User: The target is a 4'-phosphopantetheinyl transferase domain-containing protein from Bacteroidota.

Target sequence: MCVLKNFVQGKAISGIKEISKDLNYLYSYCDLTAVDNMLLMQSGSLARRLEILNTRALIKDCGLKLSIIYKNRKPIVENGFVSISHSDSLVAFVWNPDFEISIDIEEIGERITRIARRAFSEDELKFANDDIVKLNLLWNVKECVYKLAGIKGLEFKTQIHVFPFENIENIEAELITSEGKRNFLFHGKILKEHSLVYGSEKVKTFNRI

Starting minibinder: MTEPELLRRLLRRFFRRFRGRDYFDRRPFRDRRGGRYRYWRYTPEDEEDDRFAERLQELLLRFTAAEVEFLARGL

The two are predicted to dock like this:
């Protein structure tokens, strides 16, 4: 069941739905490609197969026909840019024709505290002030930056800095590398006990290759 | 060797290499055995796996989903 559609401004197409467990429906509904079938056969768990199928169903529900392949473990499509995320109960995606918009969705909960000291700087922890919602949003932003960065092996704590925010609809972050700083802008949203973040690199629309 | 024979061989290699692990999951922090998150660090072996996966997908694009399912039976 669709939870939200078309929440990203501009030309982007976006959606969030609940994960259905009806495999017979999902297999009959989805227009699976050879790569999709390879993914499904490679998957070792029902949960992962449901994530794959539900994402494809959601994309179809939103009127898109995407042939998704993977380069550097990142989903790639022939026309435009796609980002995909899931929780235990939801799947989400964003497609955009002109530049990448990353998305991350997480169930809000105490799990984040188990990695907080490894993932966040002292300034970020001070800003969050033990607020679980803030911690989950910080995590969402760092995951989105990681997806956009195209750099493997980033250190979340030291290389991705999320600036303090009062309005979750405008969250700024930077990525710090030996080659300089890259800047990002994100929109955050809370729904169905989940934190959701999506956004892009500020200059990426003019520097795409 | 024919393209179907090559595809089946590459699929066998890929499935044996990962054995049901989610090769395409890029999240660096995950809940793993015992509920603990583990940081995944990208290695030269991961880079080689990525190149292999890319080559496999280039071949896969010449087949339908049904053909892939048929060729992969028993792997």
């Amino acid at each position: 069941m669709c939870v939200l559609k078309n929440f990203v401004q501009g030309k982007a197409i976006s959606g969030i739905k609940e994960i259905s467990k009806d495999l017979n429906y999902l297999y009959s509904y989805c227009d699976l490609t050879a790569v999709d079938n390879m993914l499904l056969m490679q998957s070792g768990s029902l949960a992962r197969r449901l994530e794959i199928l539900n994402t494809r169903a959601l994309i179809k529900d939103c009127g898109l026909k995407l042939s998704i392949i993977y380069k550097n473990r990142k989903p790639i499509v022939e026309n435009g840019f796609v980002s995909i995320s899931h929780s235990d109960s939801l799947v989400a995606f964003v497609w955009n024709p002109d530049f990448e918009i990353s998305i991350d969705i997480e169930e809000i909960g105490e799990r984040i505290t188990r990695i907080a000291r490894r993932a966040f700087s002292e300034d970020e922890l001070k800003f969050a002030n033990d607020d679980i919602v803030k911690l989950n949003l910080l995590w969402n932003v760092k995951e989105c930056v990681y997806k956009l960065a195209g750099i493997k092996g980033l250190e979340f704590k030291t290389q991705i800095h999320v600036f303090p925010f009062e309005n979750i609809e405008n969250i700024e972050a930077e990525l710090i590398t030996s080659e300089g700083k890259r800047n990002f802008l994100f929109h955050g949203k809370i729904l169905k006990e989940h934190s959701l973040v999506y956004g892009s690199e500020k200059v990426k629309t003019f520097n795409r290759i | 060797m024919t393209e179907p024979e090559l595809l089946r061989r590459l699929l066998r290699r890929f499935f044996r290499r990962f054995r049901g692990r989610d090769y395409f999951d890029r999240r660096p922090f995950r809940d793993r055995r015992g509920g603990r998150y583990r940081y995944w660090r990208y290695t030269p072996e991961d880079e080689e796996d990525d190149r292999f996966a890319e080559r496999l997908q280039e071949l896969l694009l010449r087949f339908t989903a049904a053909e892939v399912e048929f060729l992969a039976r028993g792997l």

Expert: Every structure and outcome here is computed, with no experiment to confirm it.

User: Is R27Q+D46S+E54R+L61V in the binder predicted to be favourable or unfavourable for binding?

Expert: Strongly unfavourable, so the starting design remains the running best. In that design, R27 forms salt bridges with the target's E106 and E143, and D46 forms one with its R73. E54 rests against target K71, while L61 only grazes the target. The variant cannot be placed reliably, so its contacts are unknown. Losing charge pairs and putting arginine beside a lysine could both hurt, but no replacement can be singled out.

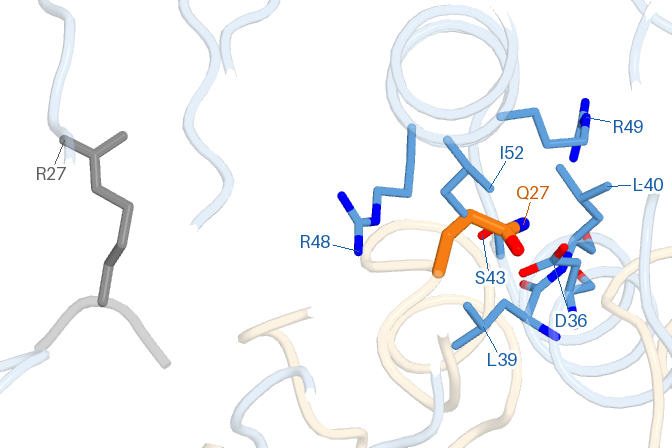
R27Q overlaid on the earlier pose near target L39, R48 and R49, with the old side chain gray, the new one orange and target residues blue. Each close-up shows one of several predicted models, with close polar atoms joined by dashes; the text follows the consensus of the predictions, so the two can differ.

User: Can the L7A+R26Q+R27L variant out-bind the running best?

Expert: Yes, it is predicted to, and it becomes the running best. Binder position 7 has no lasting target contact either way. In the loop, Q26 still lies against target R73 and K74 but loses the hydrogen bond to the backbone of N72. L27 trades the salt bridges for simple contact with target E143, so those bridges appear dispensable. Shedding positive charge near a basic patch may help, as may new contacts from binder F18 and G20 to target Q42.

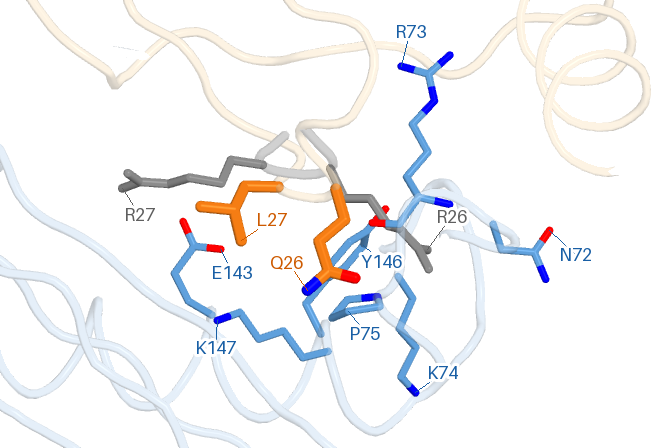
R26Q and R27L with target N72, R73, K74, E143 and K147.

User: How does E58R affect the thermodynamic favourability of binding?

Expert: It goes up in the prediction, and R58 is carried forward. On the binder's second helix, E58 only brushes target K71, whereas R58 lies against target I69. Arginine's long hydrocarbon stem may cover that hydrophobic side chain well enough to outweigh having a positive charge near K71.

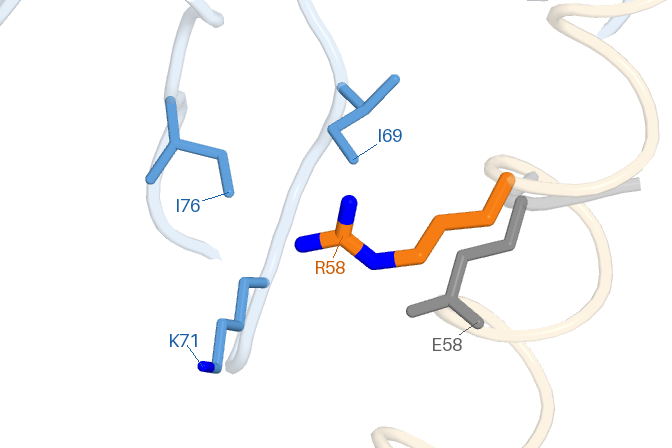
E58R with target I69, K71 and I76.

User: Does L10M+Y23P+L27R+W40Y give the target a stronger partner than the running best?

Expert: Yes, a stronger predicted partner, and all four replacements are kept. Binder position 10 stays off the interface. P23 touches target Q42 where Y23 touched R73, and the restored R27 has no lasting contact where L27 met target E143 and K147. Y40 keeps tryptophan's contact with target R73 and adds a hydrogen bond to it, while binder F24 and the backbone of D25 also engage R73. A better fit around that arginine is a plausible cause, though the credit belongs to the set.

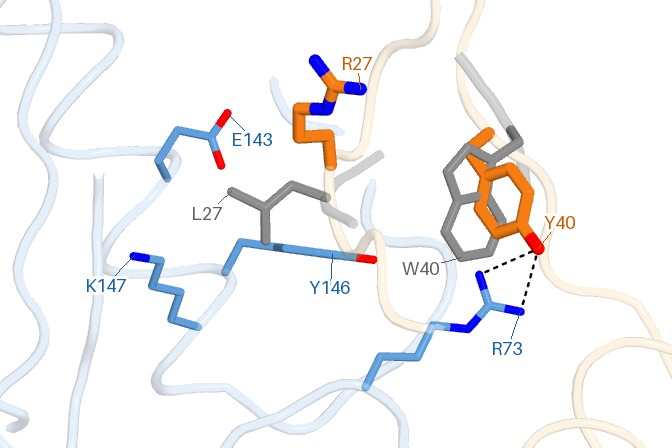
L27R and W40Y with target R73, E143, Y146 and K147.

User: Would L11N+R38K+Y40K+E47M be favourable or unfavourable?

Expert: Very unfavourable for predicted binding, with no trustworthy pose, so it is dropped. In the running best, L11 sits against target M38 and Y40 holds target R73, while binder R38 and E47 contribute little contact. Asparagine is a poor match for methionine's greasy side chain, and lysine could repel R73, so either may be responsible.

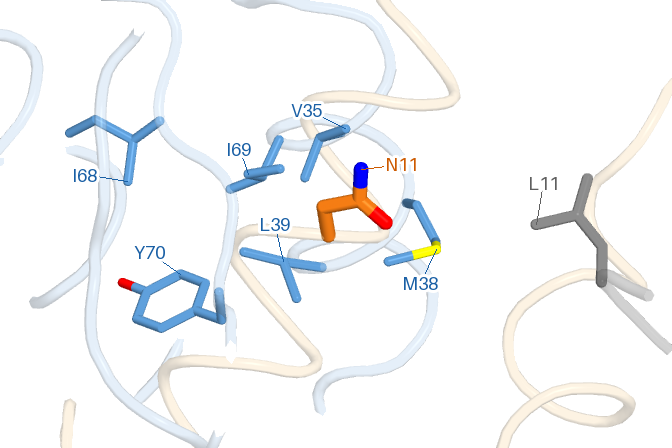
L11N overlaid on the earlier pose, with target V35, M38, L39 and Y70.

User: Could F29G+Y42D+E54Q+L61F bind better than the running best?

Expert: No, it is predicted to fall far short, and the pose shifts. F29, on the binder's first strand, nestles among target R118, A119, W139 and F156, and glycine keeps none of that. D42 likewise loses tyrosine's contacts with target R73 and K152. Q54 still meets target K71 and F61 reaches I69, but these apparently cannot make up for the missing rings.

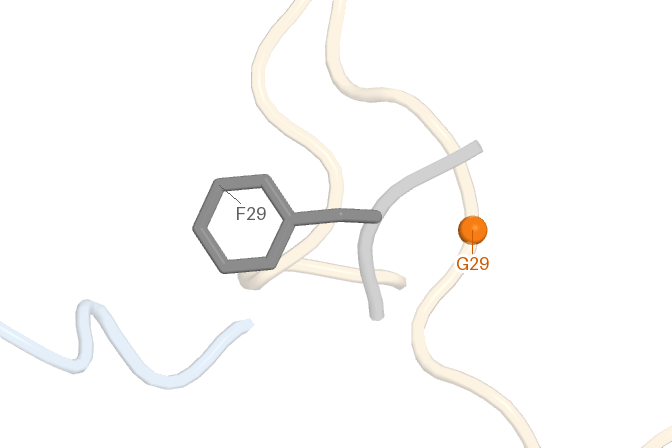
F29G, with the old binder overlaid on the new pose and no target residue close enough to draw.

User: What does F29L+Y42L+E54R do to the favourability of binding?

Expert: It drops sharply in the model, so the running best stands. Of F29's partners on the target, L29 keeps only W139. L42 retains target K152 but loses R73, and R54 remains against K71, now with the same charge. Hydrophobicity alone may be insufficient at binder positions 29 and 42, where flat rings reach more of the target, but E54R clouds that inference.

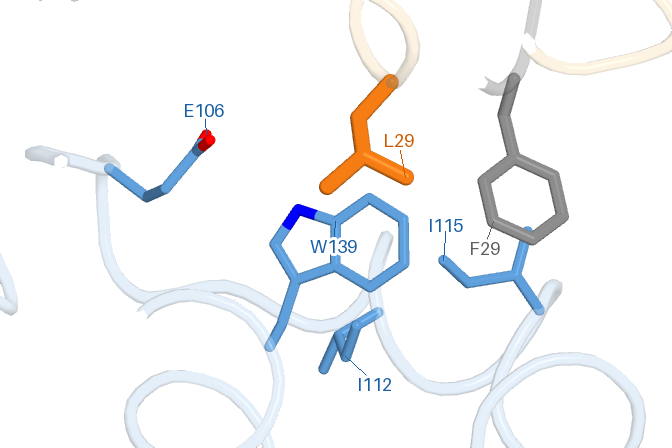
F29L, with the old binder overlaid on the new pose, near target I112, I115 and W139.

User: Does F70R make the binder a stronger partner?

Expert: No, an equivalent one by prediction, and it is not adopted. Neither side chain at this position on the binder's third helix holds on to the target, which probably explains why such a big chemical change matters so little.

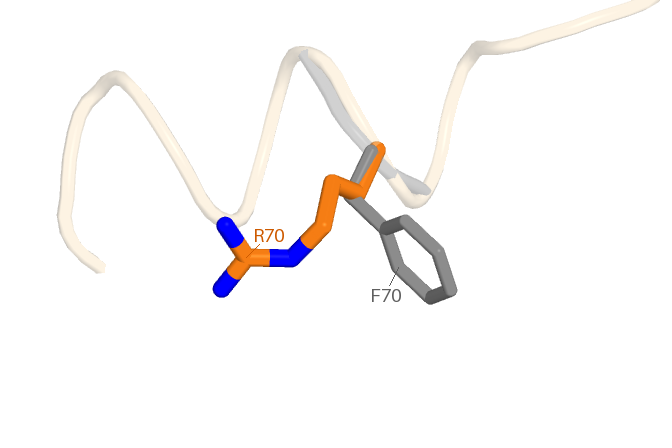
F70R, with no target residue close enough to draw.

User: Is L60A favourable or unfavourable for binding?

Expert: It is predicted to be highly unfavourable, and L60 stays. This leucine on the binder's second helix presses against target M38, whereas alanine only skims A34 and M38. More distant contacts go too, including binder F24 with target R73 and F29 with A119. As a lone replacement, it shows that the position matters, probably because leucine's bulk fills the space beside M38 and steadies the binder.

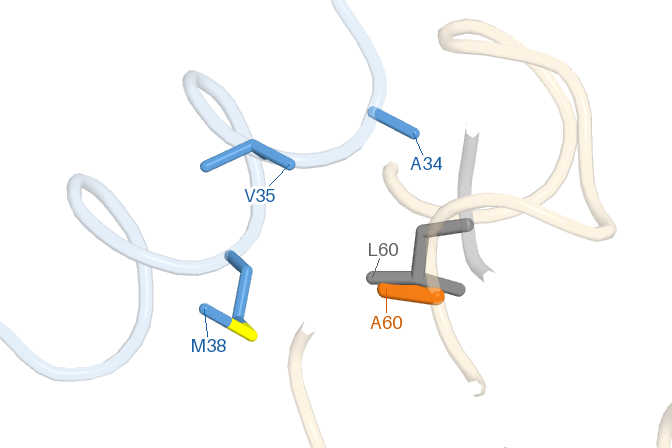
L60A with target A34, V35 and M38.

User: Can E67D out-bind the running best?

Expert: No, the prediction is a tie, so E67 remains. Shortening this side chain on the binder's third helix preserves its charge, and neither version makes steady contact with the target.

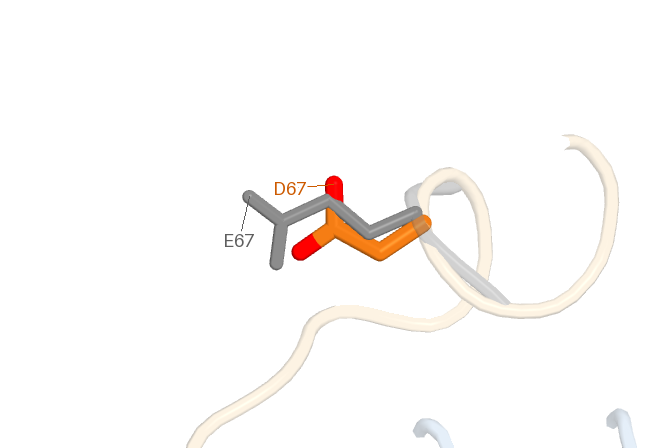
E67D, with no target residue near enough to show.

User: How is the favourability of binding affected by F24W+Y39D+E69R?

Expert: Predicted favourability goes down, and the set is discarded. W24 touches the same target residues as F24, namely L39, Y70 and R73. D39 loses tyrosine's hydrogen bonds to the backbone of target R118 and F156, and brings a negative charge close to E155. Binder position 69 is peripheral either way, though nearby A65 lets go of target N37. Charge repulsion or tryptophan's extra bulk may contribute, but the effects cannot be separated.

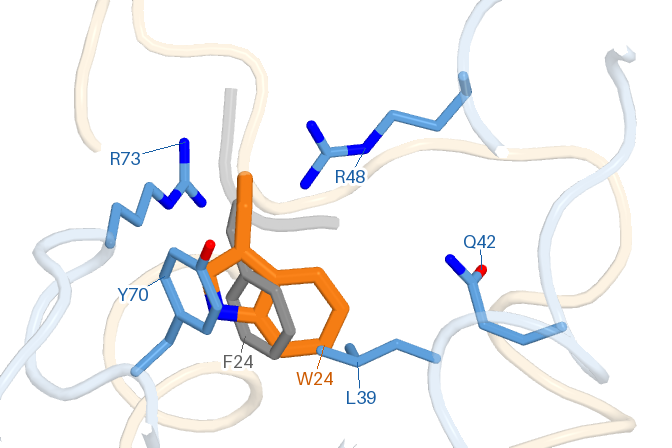
F24W with target L39, Q42, R48, Y70 and R73.

User: Does M1E give the target a stronger partner?

Expert: No, the modelled partner is about as strong, and M1 stays. The binder's first residue has no persistent target contact as methionine or glutamate, so the new charge has no evident partner.

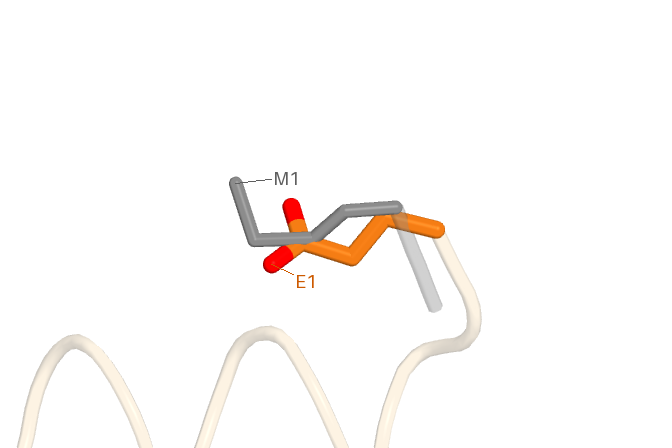
M1E, with no target residue within drawing distance.

User: Does Q57M count as favourable or unfavourable?

Expert: Unfavourable for computed binding, so Q57 is retained. On the binder's second helix, Q57 fits against target V35, I69 and Y70 and hydrogen-bonds to the backbone of Y70. Methionine keeps the packing and adds target M38, but loses the hydrogen bond. The site seems to reward a polar tip that satisfies the backbone more than extra hydrophobic contact.

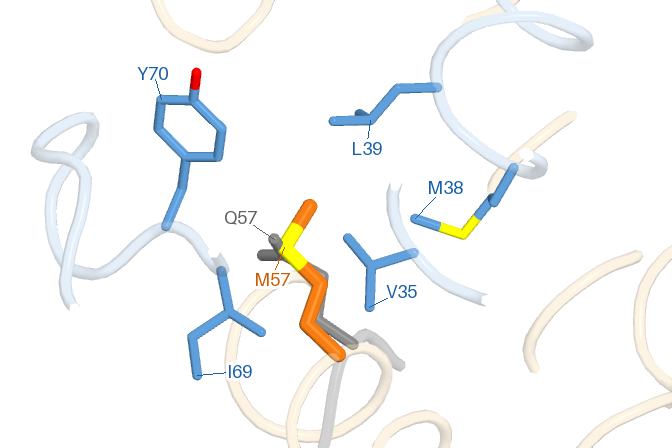
Q57M with target V35, M38, I69 and Y70.

User: Can F18Y+Q26F+Q57R bind more tightly than the running best?

Expert: No, it is predicted to be far weaker, with no dependable pose, and is set aside. In the running best, F18 bonds to target Q42 through its own backbone, which tyrosine could also do, and Q26 only grazes the target. Q57R puts a longer, charged side chain into the largely hydrophobic site by target V35, I69 and Y70. That makes it a reasonable suspect, though it is not tested alone.

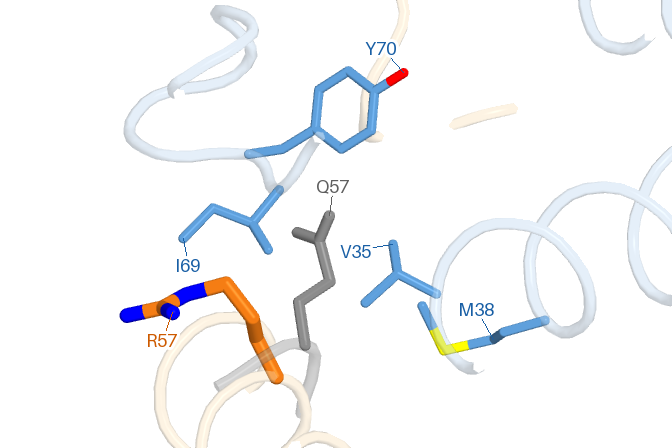
Q57R with target V35, M38, I69 and Y70.

User: Which way does Y39P move the favourability of binding?

Expert: It is essentially unaffected in the prediction, and Y39 stays. Proline on the binder's second strand gives up the hydrogen bonds to the backbone of target R118 and F156, along with the contact with E155. The contacts do not explain why this is tolerated. It does suggest that losing those bonds is not, by itself, why the earlier Y39D set fares worse.

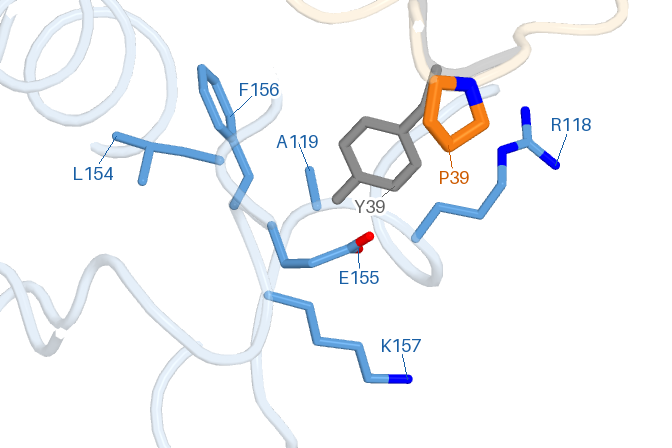
Y39P with target R118, E155 and F156.

User: Is D22S+Y39Q+L60E+F63Y a stronger partner for the target?

Expert: No, a much weaker one is predicted, with no reliable placement, so nothing is carried forward. Serine cannot form D22's salt bridge with target R48, and glutamate puts a charge where L60 meets target M38. Binder Y39 already looks dispensable, and F63 only brushes target A34. Given the L60A result, L60E is the likeliest cause, although the others may contribute.

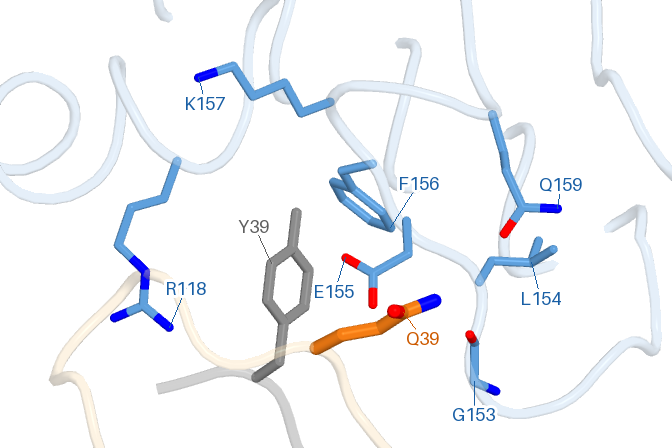
Y39Q overlaid on the earlier pose, with target R118, E155 and F156.

User: Is P23R+Y40W+E54A favourable or unfavourable?

Expert: Unfavourable, according to the model, and the running best holds. R23 gives up proline's contact with target Q42 and places a positive charge near target R73. W40 loses tyrosine's hold on R73, and A54 no longer reaches target K71. Binder D22 also loses its salt bridge to target R48, while F24 and D25 release R73. Together these suggest that the arrangement around R73 comes loose.

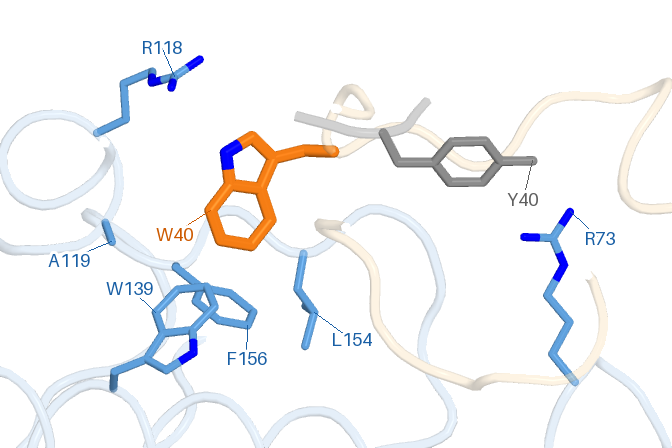
Y40W with target R73, R118, W139 and F156.

User: Can V68Y out-bind the running best?

Expert: No, it ties in the prediction, so V68 remains. On the binder's third helix, valine touches target A34 and M38, and tyrosine extends this to N37 and M41. However, binder A65 loses its contact and backbone hydrogen bond with target N37, so gains and losses may cancel.

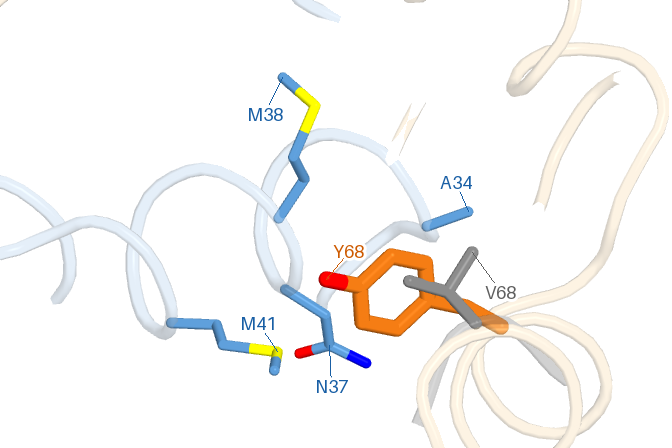
V68Y with target A34, N37, M38 and M41.

User: Which design is best overall?

Expert: The one from the fourth step, which has a confidently modelled interface and is predicted to bind far better than the start. It carries L7A+L10M+Y23P+R26Q+W40Y+E58R, with position 27 back to arginine.

Final sequence: MTEPELARRMLRRFFRRFRGRDPFDQRPFRDRRGGRYRYYRYTPEDEEDDRFAERLQRLLLRFTAAEVEFLARGL

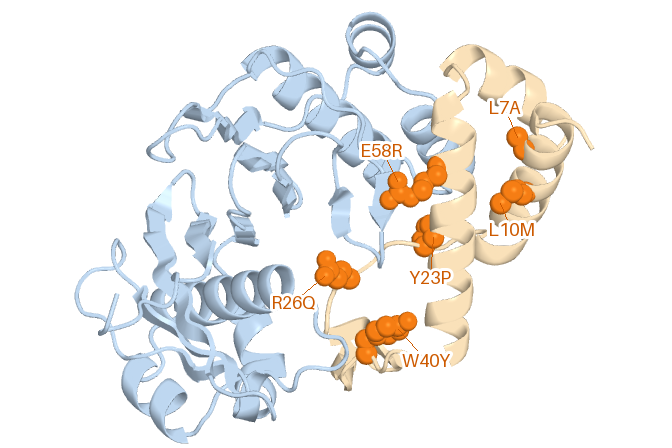
The final complex, with the target pale blue, the binder pale orange and side chains that differ from the start as orange spheres.

User: What does this target want from a binder?

Expert: The predictions favour hydrophobic cover for the target helix bearing M38, supplied by binder L11, F14, L56, L60 and V68. Beside it, they favour glutamine at 57, bonded to the backbone of target Y70, and arginine at 58, lying against target I69. The evidence is clearest for 57, 58 and 60, each tested alone.

Around target R73, they favour aromatic and acidic partners: binder F24, Y40, Y42, D46 and D50. Binder D22 pairs with target R48, and F29 sets a ring against target W139 and F156. These preferences are less certain, because they rest on modelled contacts and combined replacements.

The predictions argue against shrinking L60 or losing Q57's hydrogen bond and, more tentatively, against making L11 or L60 polar, removing the rings at 29 and 42, or putting positive charge at 23 or 40, near target R73. Binder positions 1, 67 and 70 tolerate the replacements tried, as do 39 with proline and 68 with tyrosine, so more contact does not automatically mean better predicted binding.